The target was the AraC-type arabinose-binding/dimerisation domain-containing protein from Bacillota.

Target sequence: MVEQIFKLTGGNDKVVEKVILDENLHYMHVIINQSDGFPEHFTNAVVYMTVVRGIVSLKLSDQDYYAYPAGTVLKIPINTKMVLNNFNPETLELILIKAPPPAELPE

Starting nanobody, numbered sequentially along the chain: DVQLVESGGGLVQAGGSLRLSCAASGFTLNDYYMYWGRQAPGKGREWVSGINQPTGKIAYAKSVKGRFTISRDNAKNTLYLQMNNLKPEDTALYYCARLSPGPPGRFYWGQGTQVTVSS

Computed backbone of the complex, before any changes:
């Protein structure tokens, strides 16, 4: 088969998985529940974030928190300060693509 | 216009209880995701609890789960936070917030009510 097939972990349990790590991009899949998130860090690549389920609350650069519901795609510049949280009871599911990929694997 | 007015804060000894109120005007509280947040001196704003609009489901920050209870009174258009077993680290200015639809969804915060927990 000419295509490569990758399967995302399903369900509602916490997942942070690196689905594709190649020379073109890093494809990440994240499932997090209420009260969870990622602490303050700086992006090490341009991040294309898709909200698959739930609502993500993001604090980017010097901005206050904003919320982004399912069906939202964000393009976040490299070297952006970011705090990411799930402030809601619904499961949060994200796809994050880093393109071009960083030199080392990020968090 | 949209207003959120918090009340019920005060000084309380550790182990004590307070009930905060958030009176909403200019909109129907039950139509929106509603939140409580807090800000201690010299720190950023911390999320405390929320009620989602579609299901009525409730979420709590780990630091307050089991001690705080969020609730609504739709007849009074008022959000509540019952705070039990208060600790000095709960000392903060407490705000309620409404999440407006997005993207991006914007948080509209009230003016806040001060809670001070003494040792």
């Amino acid at each position: 088969m000419v295509e490569q097939i990758f399967k995302l972990t399903g369900g509602n349990d916490k997942v942070v998985e690196k689905v594709i790590l190649d020379e073109n991009l890093h494809y990440m899949h994240v499932i997090i529940n209420q009260s969870d998130g990622f602490p303050e860090h700086f992006t090490n690549a341009v991040v294309y974030m898709t909200v698959v389920r739930g609502i993500v609350s993001l604090k980017l650069s010097d901005q206050d928190y904003y919320a982004y519901p399912a069906g939202t795609v964000l393009k976040i510049p490299i070297n952006t300060k970011m705090v990411l949280n799930n402030f809601n009871p619904e499961t949060l599911e994200l796809i994050l693509i880093k393109a071009p990929p960083p030199a080392e694997l990020p968090e | 216009d949209v207003q959120l007015v918090e009340s019920g804060g005060g000084l309380v000894q550790a182990g004590g209880s307070l009930r905060l109120s958030c009176a909403a005007s200019g909109f129907t509280l039950n139509d929106y995701y509603m939140y409580w947040g807090r800000q201690a001196p010299g720190k950023g704003r911390e999320w405390v609890s929320g009620i989602n609009q579609p299901t009525g489901k409730i979420a709590y920050a780990k630091s307050v789960k089991g001690r705080f209870t969020i609730s609504r009174d739709n007849a009074k258009n008022t959000l509540y936070l019952q705070m039990n077993n208060l600790k000095p680290e709960d000392t903060a200015l407490y705000y309620c917030a409404r999440l407006s639809p997005g993207p991006p969804g914007r948080f509209y915060w009230g003016q806040g009510t001060q809670v001070t927990v003494s040792s």

All structures and changes in binding described here were predicted by computer, with no laboratory measurement.

## Round 1: N52I/R106Y

The N52I/R106Y variant was expected to be a weaker binder than the starting nanobody, which remained the parent sequence. Binder Asn52 in CDR2 had touched target Pro89 and hydrogen-bonded to Glu90, while binder Arg106 in CDR3 had hydrogen-bonded to target Tyr66. Isoleucine's side chain cannot form such a bond, but the variant had no reliable modelled pose, and neither substitution could be blamed alone.

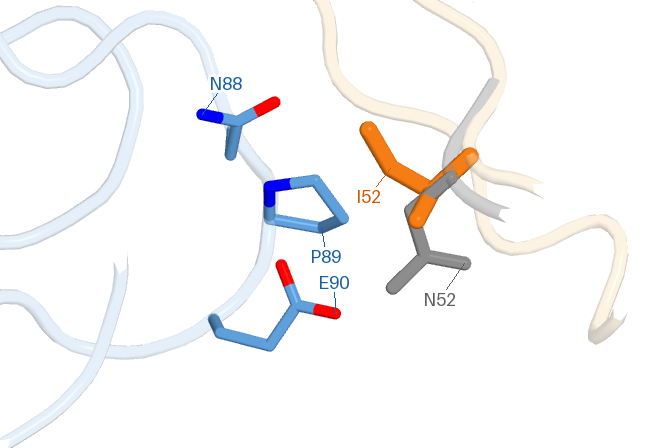
N52I beside target Asn88, Pro89 and Glu90, with the old side chain gray, the new one orange and target residues blue. In every panel, a dashed line is a polar contact in that particular model; the text counts only contacts that most of the models share.

## Round 2: F107W

F107W was also expected to give a weaker binder. In CDR3, Phe107 had rested against target Tyr65, Tyr66 and Ala67. The tryptophan variant could not be placed with confidence, perhaps because its larger ring system fitted that surface poorly.

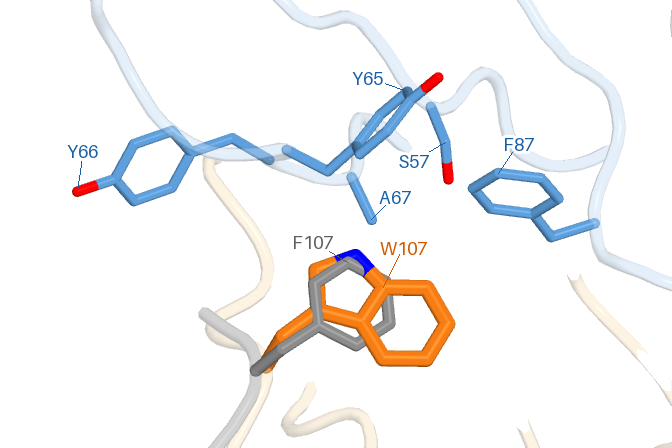
F107W with target Ser57, Tyr65, Tyr66, Ala67 and Phe87.

## Round 3: N52S

With N52S, the nanobody was expected to be a far stronger binder, and it became the parent sequence. Like asparagine, binder Ser52 touched target Pro89 and hydrogen-bonded to Glu90, but it no longer pressed against that glutamate. The shorter side chain may have supplied the bond with less crowding.

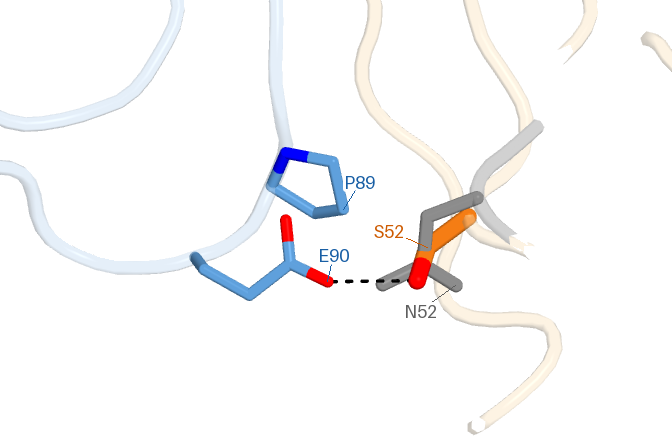
N52S next to target Pro89 and Glu90.

## Round 4: A59F

The CDR2 substitution A59F was expected to make a much weaker binder. Binder Ala59 had nestled against target Gln34, Asn88 and Pro89, and no trustworthy pose emerged with phenylalanine. A space suited to a methyl group probably could not hold an aromatic ring.

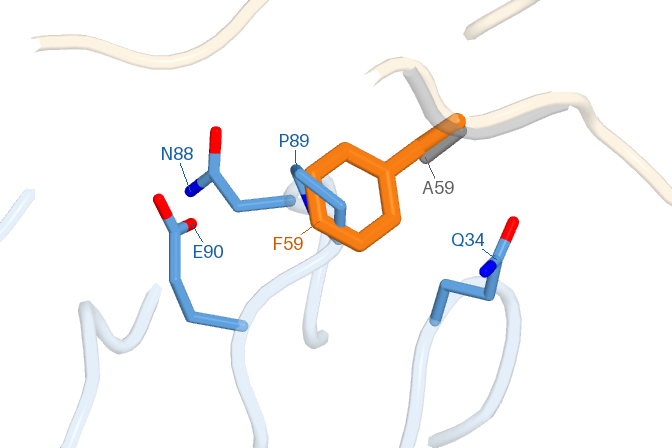
A59F, laid onto the earlier design's pose, with target Gln34, Asn88, Pro89 and Glu90.

## Round 5: A59K

A59K likewise produced what was expected to be a far weaker binder. Alanine's fit against target Gln34, Asn88 and Pro89 gave way to an uncertain pose. Flexible, charged lysine has little in common with phenylalanine beyond being larger than alanine, which pointed to size as the difficulty.

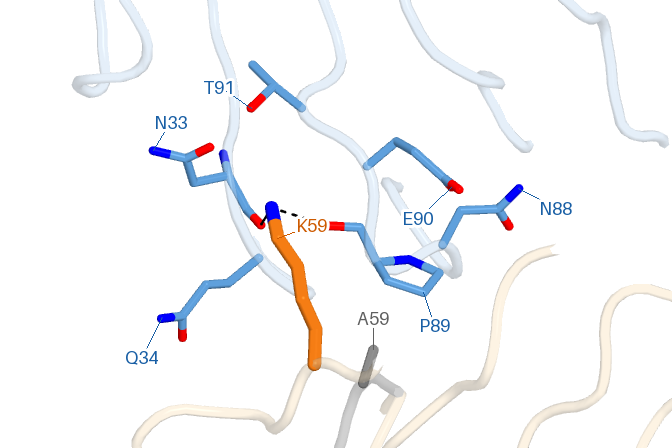
A59K among target Asn33, Gln34 and Asn88 through Thr91.

## Round 6: Y33K

After Y33K in CDR1, a much weaker binder was expected. Binder Tyr33 had lain against target Ile55, Asn88 and Glu90, hydrogen-bonding to the last. Lysine still reached Ile55 and formed a salt bridge with Glu90, but lost Asn88. Elsewhere, binder Lys62 and Pro103 lost contact with target Ser35 and Thr72, respectively. Pairing charges apparently could not replace the ring's broad packing.

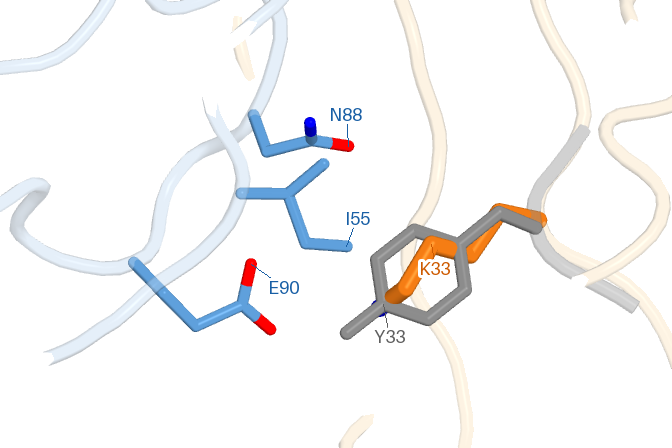
Y33K with target Ile55, Asn88 and Glu90.

## Round 7: T55G

T55G was expected to yield a weaker binder. In CDR2, Thr55 had only grazed target Glu90, and glycine made no lasting contact. Binder Ser52 also slipped away from target Pro89. Threonine may have helped shape the loop, though these small contact changes did not settle the cause.

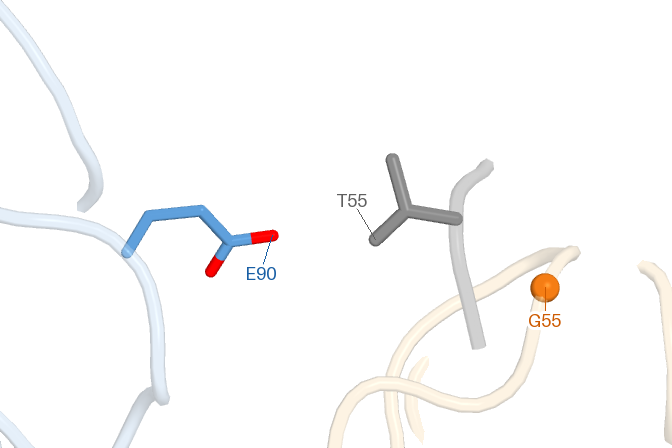
T55G near target Glu90.

## Round 8: T55I/A59Y

Together, T55I/A59Y were expected to make a far weaker binder. The parent's Thr55 had brushed target Glu90, and its Ala59 had fitted against target Gln34, Asn88 and Pro89; the variant's contacts were uncertain. Crowding by tyrosine would agree with rounds 4 and 5, although isoleucine's share was unknown.

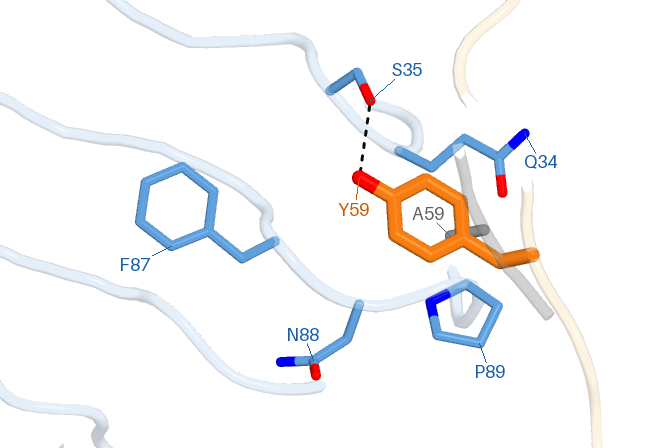
A59Y with target Gln34, Ser35, Phe87, Asn88 and Pro89.

## Round 9: T28I/S52N

For T28I/S52N, the expectation was a much weaker binder. Binder position 28, in CDR1, made no persistent target contact in either form. Binder Asn52 kept the hydrogen bond to target Glu90 but lost Pro89. Binder Trp47 also lost its bond to the target's Phe87 backbone, and binder Pro103 left target Thr72. Since S52N reversed the gain isolated in round 3, it was the likelier cause.

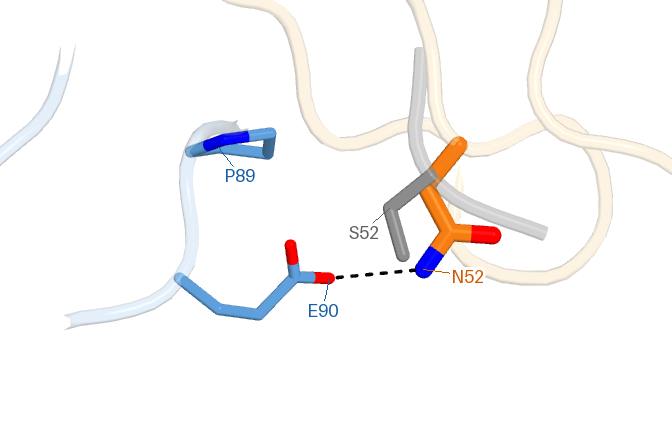
S52N beside target Pro89 and Glu90.

## Round 10: Y33W/P103A

Y33W/P103A was expected to be a far weaker binder. It enlarged binder Tyr33, which had covered target Ile55, Asn88 and Glu90, and removed the CDR3 proline that had touched target Thr72. Losing either tyrosine's hydroxyl or proline's rigidity might have mattered, but the pose was unreliable and the two effects could not be separated.

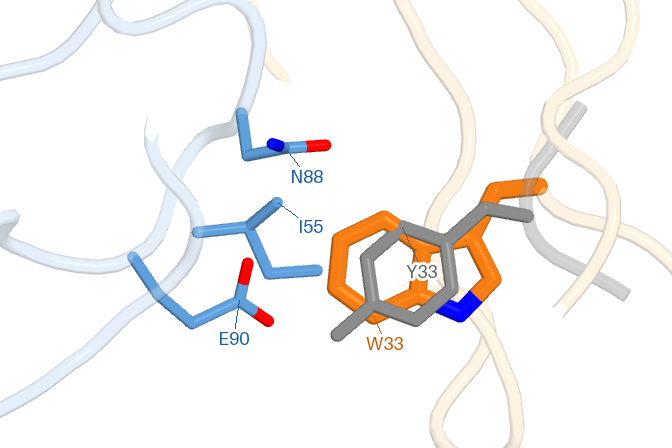
Y33W against target Ile55, Asn88 and Glu90.

## Round 11: G105V

Introducing G105V into CDR3 was expected to give a much weaker binder. The backbone of binder Gly105 had hydrogen-bonded to that of Ala67, in a target strand, whereas the valine variant found no convincing placement. Valine branches right beside the backbone, which may have hindered this close approach.

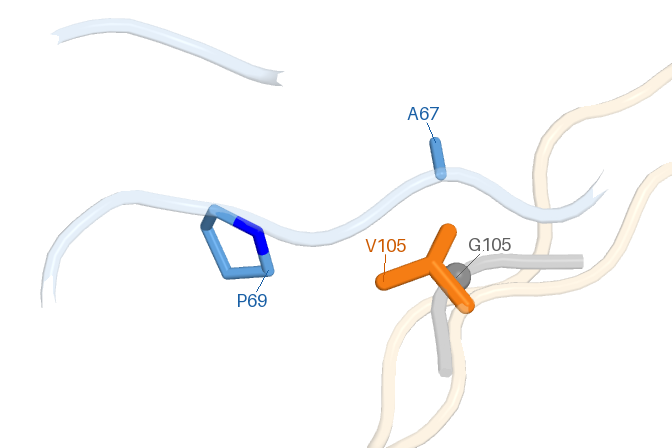
G105V with target Ala67 and Pro69.

## Round 12: A59N/R106F

With A59N/R106F, a far weaker binder was again expected, and the new contacts could not be established. Asparagine added bulk where binder Ala59 had met target Gln34, Asn88 and Pro89, while phenylalanine could not reproduce binder Arg106's hydrogen bond to target Tyr66. The result fitted a size limit at position 59 without isolating it.

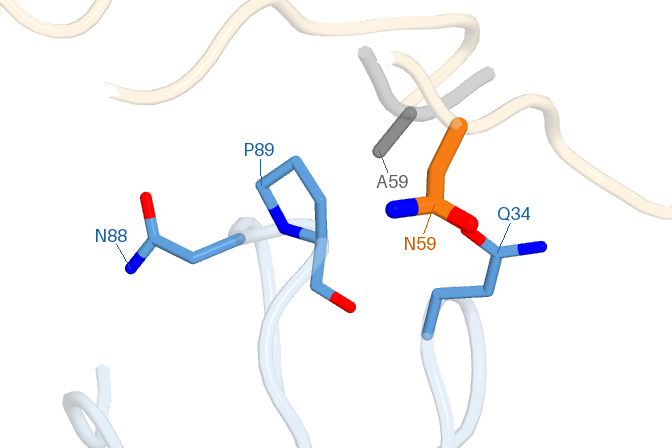
A59N near target Gln34, Asn88 and Pro89.

## Round 13: P54G

P54G in CDR2 was expected to make a stronger binder and joined Ser52 in the parent sequence. Neither proline nor glycine held a steady contact with the target, and binder Ser52 lost its packing against target Pro89, so the contacts did not explain the gain. Freeing the backbone from proline's ring may have let the loop settle more comfortably.

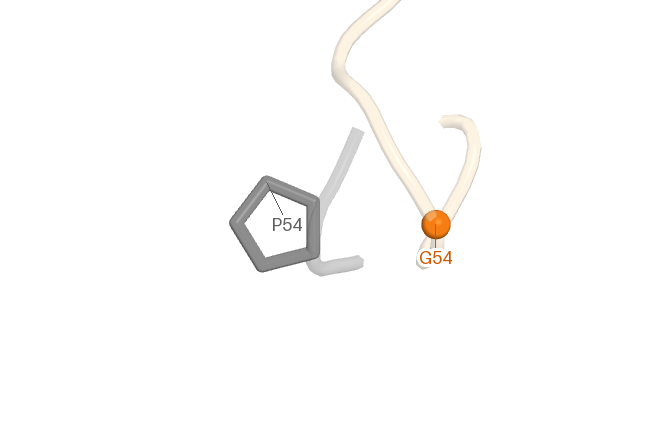
P54G, with no target residue close enough to be drawn.

## Round 14: Q53P/G105M

The pair Q53P/G105M was expected to give a stronger binder, and both substitutions were carried forward. Binder position 53, in CDR2, had no consistent target contact before or after. Binder Met105 kept glycine's backbone bond to target Ala67 and added packing against target Ile55, Ala67 and Pro69. The hydrogen bond from binder Ser52 to target Glu90, seen in round 3, was also regained.

Unlike valine, methionine is unbranched and could plausibly reach this nonpolar patch without disturbing the backbone bond. However, Pro53 might have helped by organising CDR2, so the credit belonged to the pair.

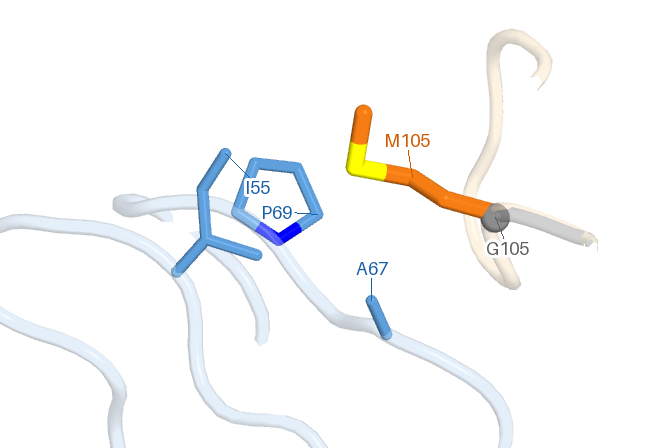
G105M with target Ile55, Ala67 and Pro69.

## Round 15: R106P

R106P was expected to be a comparable binder, and the parent sequence kept arginine. Binder Pro106 still leaned on target Tyr66 but lacked the hydrogen bond, and binder Met105 lost touch with target Ile55. Either those contacts contributed little, or a stiffer CDR3 made up for them.

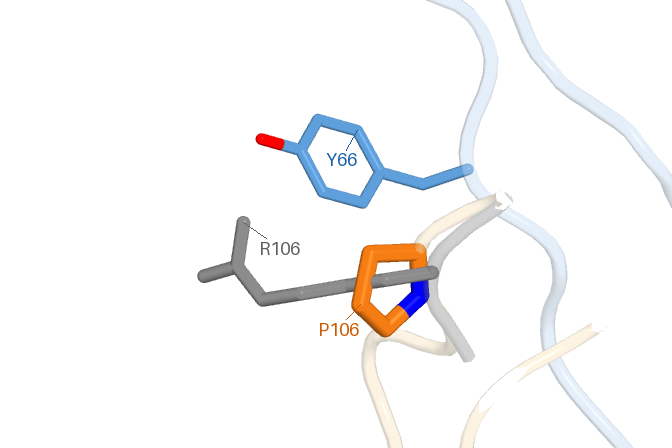
R106P beside target Tyr66.

## Round 16: P104M

From P104M, a weaker binder was expected. Both proline and methionine at this CDR3 position lay against target Tyr66 and Tyr68, so the contacts offered no explanation. Proline may have helped hold the loop in a suitable shape.

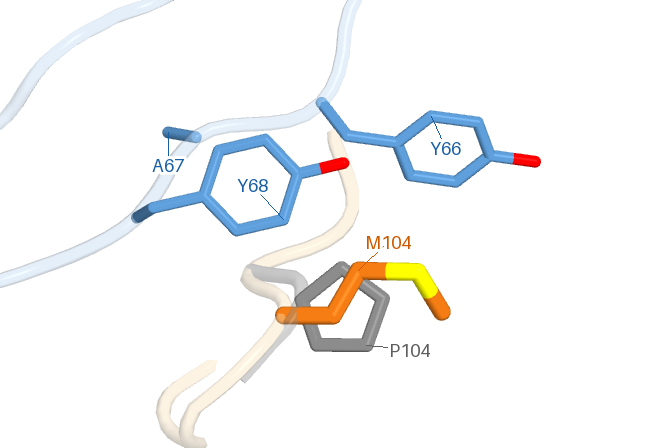
P104M with target Tyr66, Ala67 and Tyr68.

## The final design and the target's preferences

The best design carried N52S/Q53P/P54G/G105M. It had a confidently modelled interface and was expected to be a far stronger binder than the starting nanobody.

Final sequence: DVQLVESGGGLVQAGGSLRLSCAASGFTLNDYYMYWGRQAPGKGREWVSGISPGTGKIAYAKSVKGRFTISRDNAKNTLYLQMNNLKPEDTALYYCARLSPGPPMRFYWGQGTQVTVSS

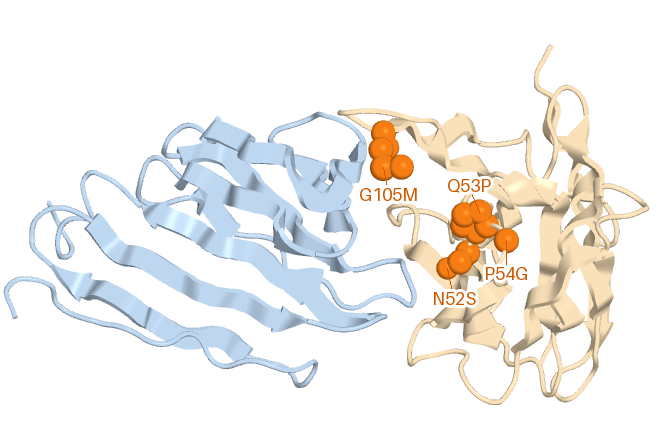
The final complex, with the target pale blue, the binder pale orange and side chains that differ from the start as orange spheres.

Around the target loop from Phe87 to Glu90, the predictions favored tyrosine at binder position 33 for packing and hydrogen bonding, a small hydrogen-bond donor such as serine at 52, and compact alanine at 59. Nearby in CDR2, they preferred glycine to proline at 54 but threonine to glycine at 55, so added flexibility was not a general benefit. Binder Tyr35, Trp47 and Lys57 also met this loop, while binder Tyr60 and Lys62 engaged target Gln34 through Asp36, although none of these was varied.

Along target Tyr65 to Pro69, the predictions favored proline at binder position 104, phenylalanine at 107, and a backbone bond from 105 to target Ala67. Methionine at 105, introduced together with Pro53, added nonpolar packing, and position 106 accepted either arginine or proline. In the binder, the predictions argued against enlarging Ala59, restoring Asn52, trading Tyr33's ring for a charge, or placing methionine at 104, valine at 105 or tryptophan at 107.